# Side-chain swaps in a minibinder for a thioredoxin domain-containing protein

The target is a thioredoxin domain-containing protein: MARTYSIQKMNIGDRAIDFNLLGIDGKYYSLKDFKADALLIIFMANHCPYVRARMDDINMLYSKFHPRLDIVGINSNDPNYEGEGYENMKRFAKEFNVKFPYLFDETQEVARAYGAVCTPDPFLFDKERRLVYHGRINDAMNPDARPTVQIMAENVERVLRGEKIEKPFDPSVGCSIKWRTN

The starting binder is: GEEEAEREYRRLLRRVARNYRELLRRARERGKLSWSDIIEVYDAQEDIRNFIKEYGMEEAKRLRREKFKGIPAISNIETAERQLRIFEELAR

Predicted structure:
């Protein structure tokens, strides 16, 4: 549990899988709501030290690239897990000043479809919504590590220029997704 | 039997509470929470979730859901103390 790495279920070049999920603002979101040239889907968790430690980096990505980059966070954890659930998603977004949609995958069907297994589990899509990068935000492997390479920022730049990403799978690490027990 | 499962469940709860107390003791000495201590606490909580599932402890599951409704994730000493109090209450 302490270290869970991304696995490849989606292949590079696969189309993003649609969803219809409730956001913390009370609206439902699907892929059509995200029109930027690049789309970053991040499976996240409220309780996870790996996610919490990376939130400043994720917010910097959003600030730097929006509106050419859309970011959407998806919480797929069992809502009965301590610190998880829809109300705590609102609390988390306030705590970290999240400016992008944060969606509630209550049934966990979206996480299963993408093959997301950890938090954070980032998936970067191009303008045609084909997967171009699945992997870590930066080179900080532990919550208390300081990043020295801004991997996702570099990959977003490449996508926006229409350039190929040389390392399209670079596994993220975090807490395991908490699957429902009921 | 049922008494044996209840006894083990309470033992696991007390172990989680001990991990919370150690996390808090260290956090007060350092002035901040340790991410490795937080992960260790969450790993111990996972053992309880697995035990409840394995032994079909539906009332324990319902009570945890009720007690943790709206309780925030660990982000500081105060939120860690709130979660500790719930585990202490459950362990009684």
């Amino acid at each position: 549990m302490a270290r869970t790495y991304s696995i490849q279920k989606m292949n590079i070049g696969d189309r993003a899988i649609d969803f219809n999920l409730l956001g913390i603002d009370g609206k439902y979101y699907s892929l059509k709501d995200f029109k930027a040239d690049a789309l970053l889907i991040i499976f996240m968790a409220n309780h996870c030290p790996y996610v919490r430690a990376r939130m400043d980096d994720i917010n910097m990505l959003y600030s730097k690239f929006h509106p050419r980059l859309d970011i959407v966070g998806i919480n797929s954890n069992d809502p009965n897990y301590e610190g998880e659930g829809y109300e705590n998603m609102k609390r988390f977004a306030k705590e970290f000043n999240v400016k992008f949609p944060y969606l509630f995958d209550e049934t966990q069907e979206v996480a299963r479809a993408y093959g997301a297994v950890c938090t954070p589990d980032p998936f970067l899509f191009d303008k045609e919504r084909r997967l171009v990068y699945h992997g870590r935000i930066n080179d900080a492997m532990n919550p208390d590590a300081r990043p020295t390479v801004q991997i996702m920022a570099e990959n977003v730049e490449r996508v926006l220029r229409g350039e190929k990403i040389e390392k399209p799978f670079d596994p993220s690490v975090g807490c395991s997704i908490k699957w429902r027990t009921n | 039997g049922e008494e044996e499962a209840e006894r083990e469940y309470r033992r696991l709860l007390r172990r989680v509470a001990r991990n919370y107390r150690e996390l808090l003791r260290r956090a007060r000495e350092r002035g901040k929470l340790s991410w490795s201590d937080i992960i260790e606490v969450y790993d111990a909580q996972e053992d309880i979730r697995n035990f409840i599932k394995e032994y079909g402890m539906e009332e324990a599951k319902r009570l945890r859901r009720e007690k943790f409704k709206g309780i925030p994730a660990i982000s500081n000493i105060e939120t860690a103390e709130r979660q500790l109090r719930i585990f202490e209450e459950l362990a009684r």

None of these binders has been made or tested, so every structure and binding effect is a prediction.

1. Is the target predicted to be bound less tightly after the binder swaps R64S/F68Y/P72E? Result: Yes, far less tightly. In the starting binder, R64 forms a salt bridge with target E82 and F68 rests against it, while loop residue P72 only grazes the target. The mutant cannot be placed reliably, so no single swap can be blamed. The start remains the running best.

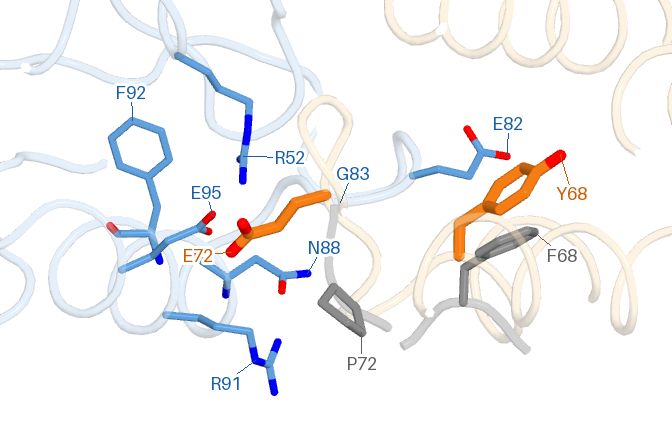
F68Y/P72E overlaid on the earlier pose near target E82 and R91, with old side chains gray, new ones orange and target residues blue. Throughout, dashed lines are the polar contacts of just the one model drawn; some don't hold up in repeat predictions, and the text doesn't count them.

2. Can you tell whether R49K/I71M damages the interface? Result: No, predicted binding holds about level. On binder helix 2, K49 gives up arginine's salt bridge to target D78 and hydrogen bond to the W179 backbone, but pairs with target E82. Binder M71 adds a backbone hydrogen bond to target G83. Gains and losses may cancel, and neither swap is kept.

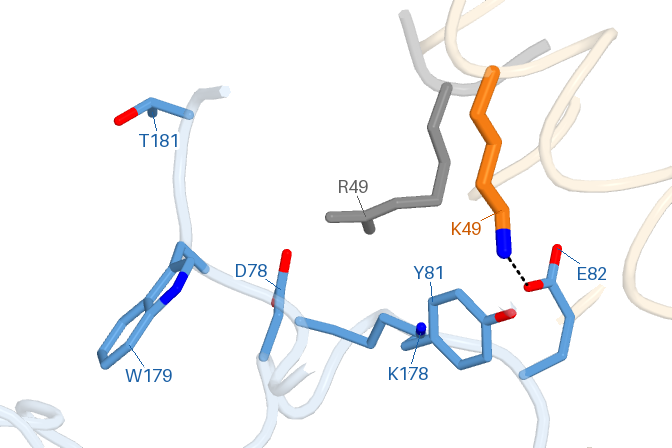
R49K with target D78, Y81, E82 and W179.

3. Suppose someone swaps in W35T/R65S. Would that be an upgrade for binding? Result: No, a large predicted downgrade. Binder W35 lies against target P49, R52, P143 and D144, and binder R65 against target N80. Both replacements are much smaller and probably cover less surface, though the mutant yields no trustworthy pose to confirm this.

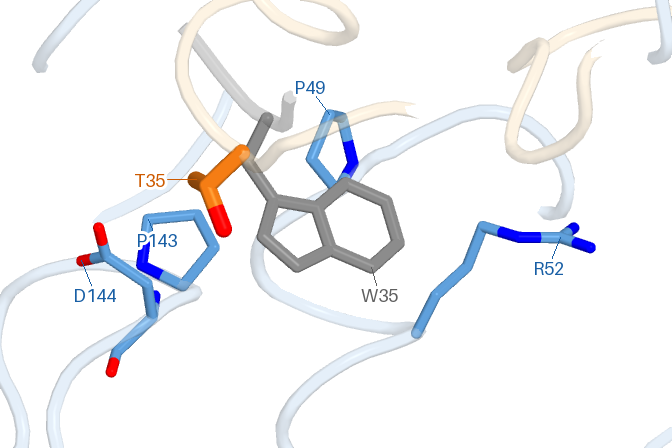
W35T overlaid on the earlier pose near target P49, R52, P143 and D144.

4. Should we expect the target to be bound less tightly after E46D/R64M? Result: No, more tightly, as modelled. Binder E46 merely leans on target K178, whereas the shorter D46 forms a salt bridge with it and hydrogen bonds to target Y81 and the M1 backbone. That plausibly outweighs M64 losing the bridge to target E82. This mutant becomes the running best.

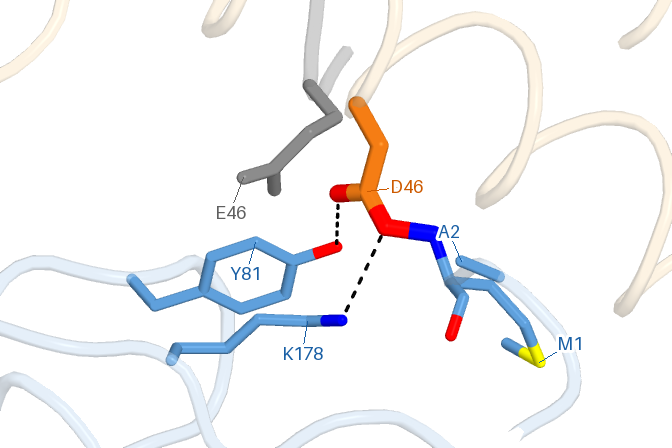
E46D with target M1, Y81 and K178.

5. Would you say D43M/K61E damages the interface? Result: Yes, predicted binding suffers. Binder D43 accepts a hydrogen bond from the target's A2 backbone, while M43 finds no lasting partner. Binder E61 keeps lysine's bond to target T181 but loses the one to the N182 backbone. Either loss could matter.

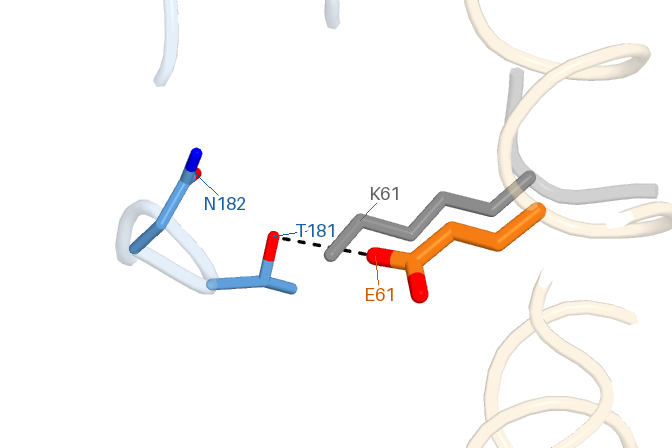
K61E with target T181 and N182.

6. Suppose P72E/Q83H goes in. Is that an upgrade for binding? Result: Yes, a predicted upgrade. Where binder P72 hardly reaches the target, E72 forms a salt bridge with target R91. On binder helix 4, H83 settles against target E82, which glutamine only brushes. Either may help, and both join the running best.

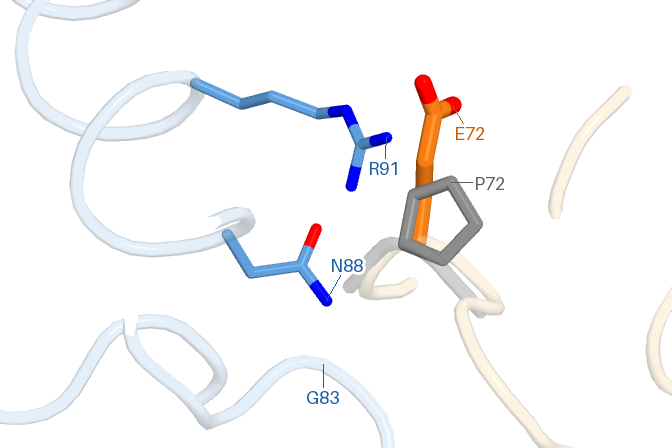
P72E with target G83, N88 and R91.

7. Will the modelled hold on the target loosen after I39K/Y42I? Result: Yes, greatly. Binder I39 sits against target M1, P49 and P143, a nonpolar patch that probably suits a charge poorly, and K39 makes no stable contact. Binder I42 still meets target H47 and picks up P49, but lacks tyrosine's reach to M1 and Y81.

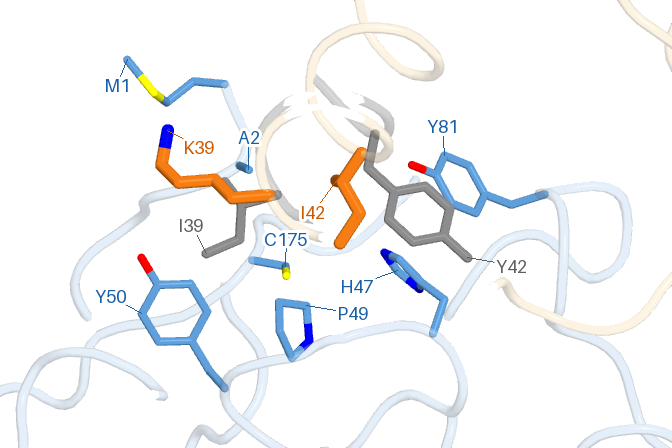
I39K/Y42I with target M1, H47, P49 and Y81.

8. Can you tell whether R49M/F87H harms the interface? Result: Yes, predicted binding suffers badly. In the running best, R49 lies on target Y81 and pairs with E82, and uncharged M49 does neither. A new hydrogen bond from binder H87 to target E82 apparently cannot compensate.

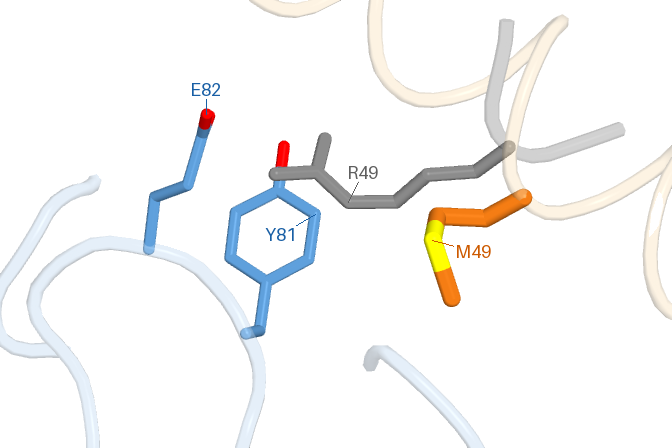
R49M with target Y81 and E82.

9. Suppose someone swaps in S36R/I39M/M64R. Would binding get an upgrade? Result: Yes, a computed upgrade. Binder R36 forms a salt bridge with target D144, which serine scarcely reaches. The long, flexible M39 spreads over target A2, R3, P49, Y50 and C175, and binder R64 restores the bridge to target E82. Binder W35 also shifts from target P49 toward N142. The credit cannot be divided, and all three swaps enter the running best.

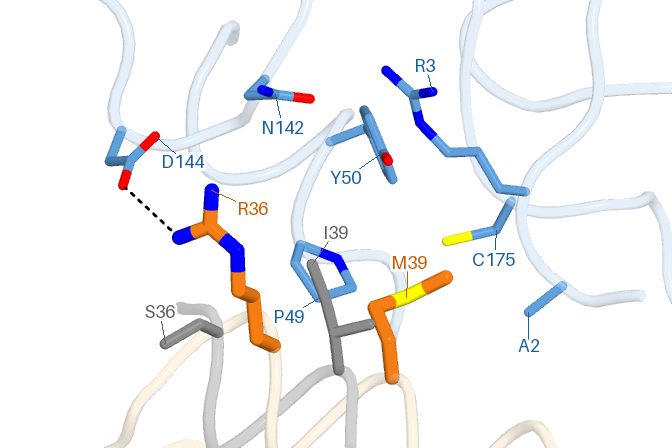
S36R/I39M with target P49, Y50, D144 and C175.

10. Is the target expected to be bound less tightly after D46Y/A73L? Result: Yes, far less tightly. Binder D46 bonds to target Y81 and K178, and the small A73 tucks against target H47. Lost charge or added bulk could spoil the fit, but without a dependable pose for the mutant this is conjecture.

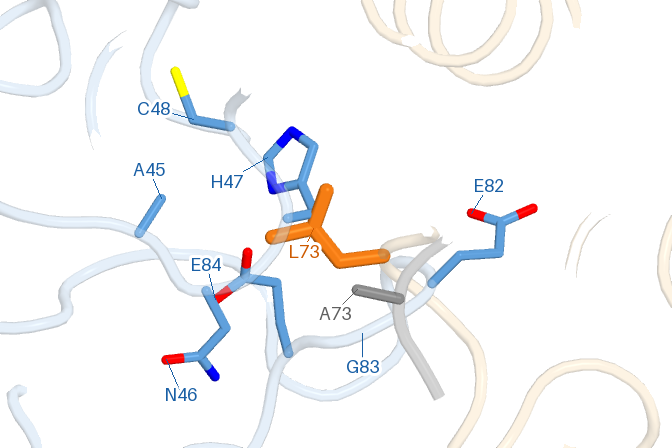
A73L overlaid on the earlier pose near target H47, E82 and G83.

11. Would you say D43V/R49Y/G70T damages the interface? Result: Yes, predicted binding suffers heavily. Binder V43 cannot keep aspartate's hydrogen bond to the target's A2 backbone. Binder Y49 still reaches target D78, Y81 and W179, but a hydrogen bond replaces the D78 salt bridge. Binder T70, like glycine, stays marginal, so the lost charged groups are the likelier cause.

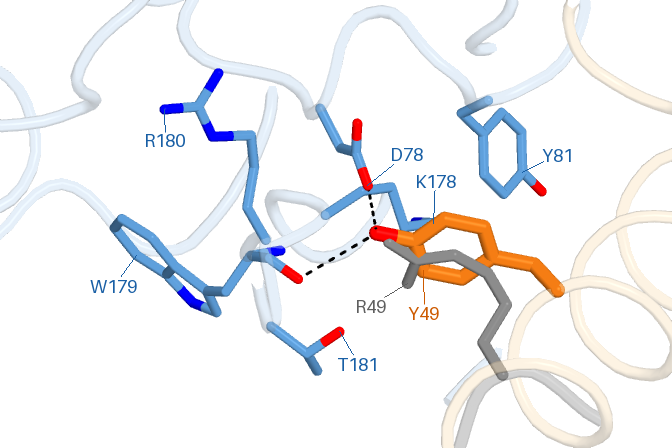
R49Y with target D78, Y81, K178 and W179.

12. Suppose W35H/Q45R/R65T goes in. Would that be an upgrade? Result: No, a steep downgrade in predicted binding. Binder H35 keeps the hydrogen bond to target D144 but trades Y50 and N142 for P49 and A53, and binder R36 loses its salt bridge. Binder T65 lets go of target N80. The new contact between binder R45 and target E82 seems too little in return.

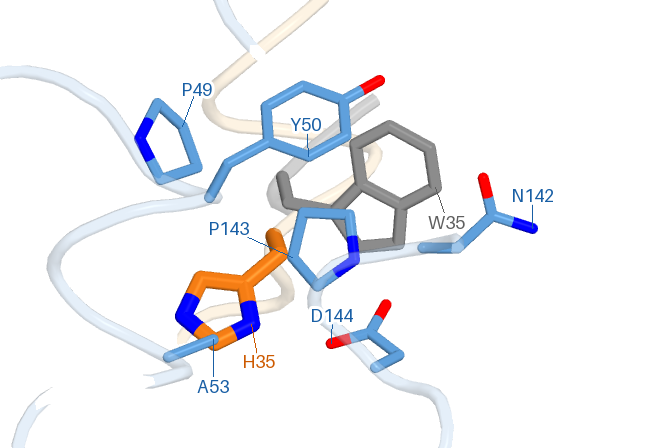
W35H with target Y50, N142, P143 and D144.

13. Will the target be held less tightly after R64K/E72T? Result: Yes, less tightly in the prediction. Binder K64 still pairs with target E82, and position 72 only skims target R91 both before and after. These contacts do not explain the drop, though elsewhere binder Y42 leaves target Y81, and binder R49 and K53 leave target T181.

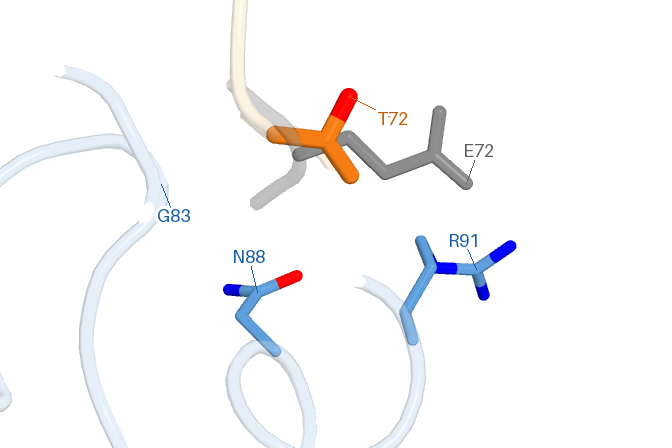
E72T with target G83, N88 and R91.

14. Can you tell whether M39V/F68Y damages the interface? Result: No, predicted binding roughly holds. Binder Y68 rests on target E82 as phenylalanine does. Binder V39 gives up most of methionine's contacts, perhaps offset by a new salt bridge from binder R49 to target E82. The running best is unchanged.

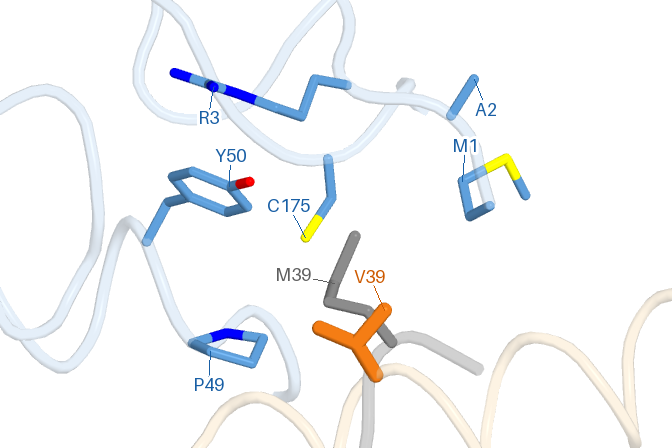
M39V with target P49, Y50 and C175.

15. Suppose someone swaps in W35I/R64N. Is that an upgrade for binding? Result: No, a large predicted downgrade. Binder I35 still touches target P143 and D144, but loses Y50, N142 and the hydrogen bond to D144. The short, neutral N64 no longer holds target E82. Both losses may contribute.

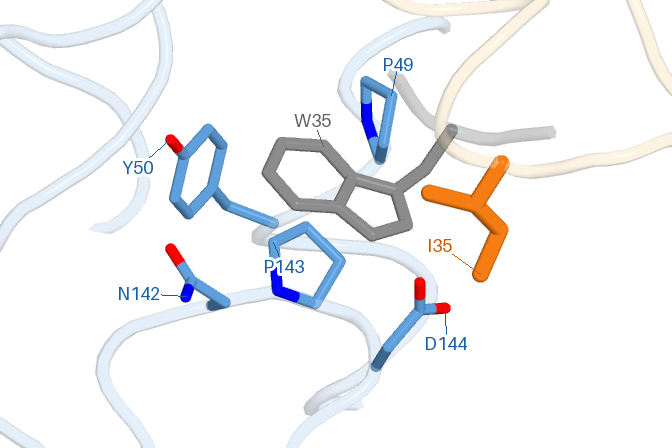
W35I with target Y50, N142, P143 and D144.

16. Should we expect the target to be bound less tightly after R36K/R64K? Result: Yes, far less tightly, as modelled. Charge is conserved, yet binder K36 loses target D144, while K64 keeps its bridge to target E82. Binder D43 and I71 also lose hydrogen bonds to the target backbone. Arginine's longer reach and broader head may matter here.

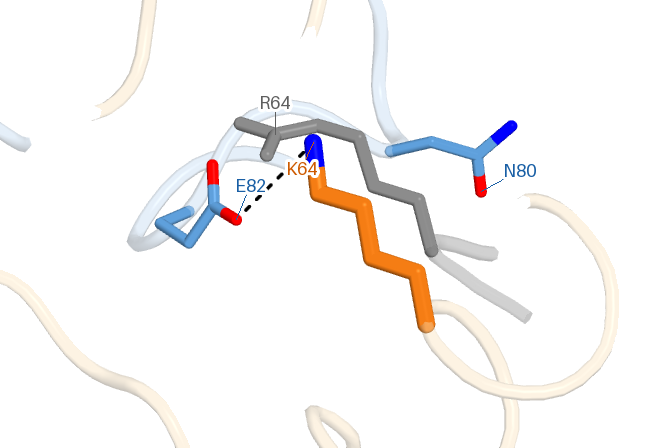
R64K with target N80 and E82.

17. Would you say F68R/E72R harms the interface? Result: Yes, predicted binding suffers severely. Unlike the glutamate it replaces, binder R72 presses a positive charge against target R91, which probably repels it. Binder R68 keeps phenylalanine's contact with target E82, but binder R64 loses its salt bridge there and R65 leaves target N80.

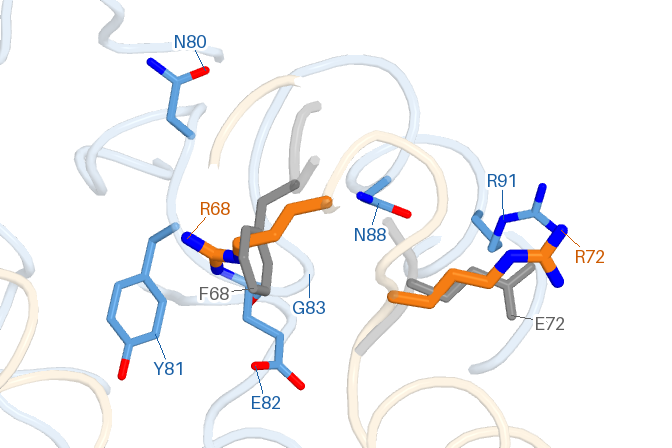
F68R/E72R with target N80, E82 and R91.

18. Suppose M39I/D46E goes in. Would that be an upgrade for binding? Result: No, a large computed downgrade. Binder I39 retains only target A2 and P49, and binder E46 keeps the bridge to target K178 but loses the hydrogen bond to Y81. Since valine at 39 is tolerated in mutant 14, the longer acid is the likelier cause, though it is not isolated.

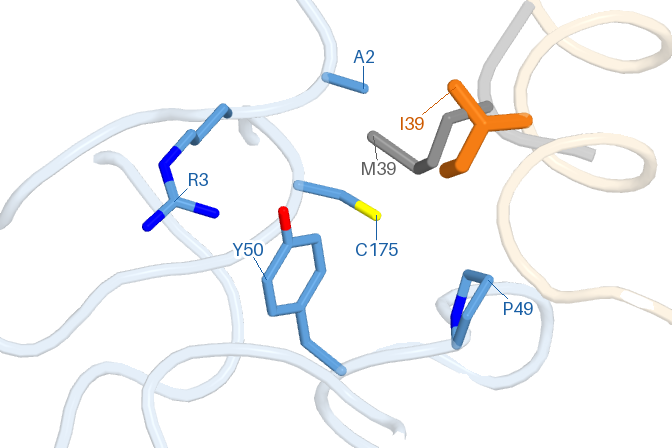
M39I with target A2, P49, Y50 and C175.

The overall best is mutant 9, which differs from the start by S36R/I39M/E46D/P72E/Q83H. It is predicted to bind far better, with a confidently modelled interface.

Its sequence is: GEEEAEREYRRLLRRVARNYRELLRRARERGKLSWRDIMEVYDAQDDIRNFIKEYGMEEAKRLRREKFKGIEAISNIETAERHLRIFEELAR

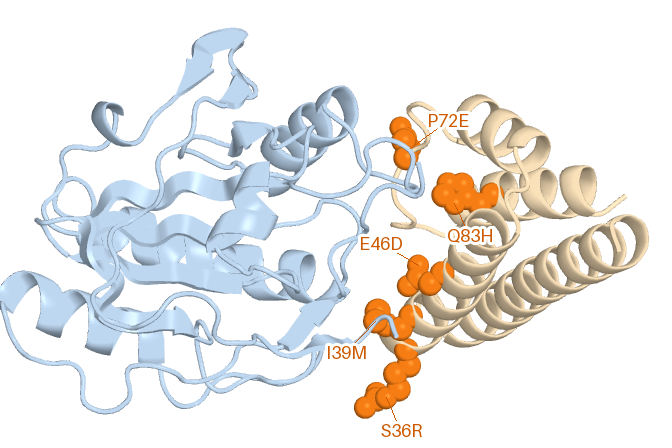
The final complex, with the target pale blue, the binder pale orange and side chains that differ from the start as orange spheres.

The predictions favor a binder whose helix 2 carries most of the interface. They prefer tryptophan at 35 against target Y50, N142, P143 and D144, arginine at 36 for target D144, a nonpolar side chain at 39 near target P49, and tyrosine at 42 spanning target H47 and Y81. Further along, they favor aspartate at 43 for the target's A2 backbone, aspartate at 46 for target Y81 and K178, and a positive charge at 49 near target D78 and E82.

Beyond that helix, the favored design surrounds target E82 with arginine at 64, an aromatic ring at 68 and histidine at 83, although one improved mutant does without R64. Binder R65 rests on target N80. In the binder's loop, the backbone at 71 bonds to target G83 and N88, glutamate at 72 lies near target R91, and alanine at 73 fits against target H47.

Because every mutant combines swaps, these preferences are inferences. The predictions argue against shrinking binder W35, placing a positive charge at 39 or 72, neutralizing 43 or 49, enlarging 46 or 73, and assuming that a swap is harmless because it preserves charge.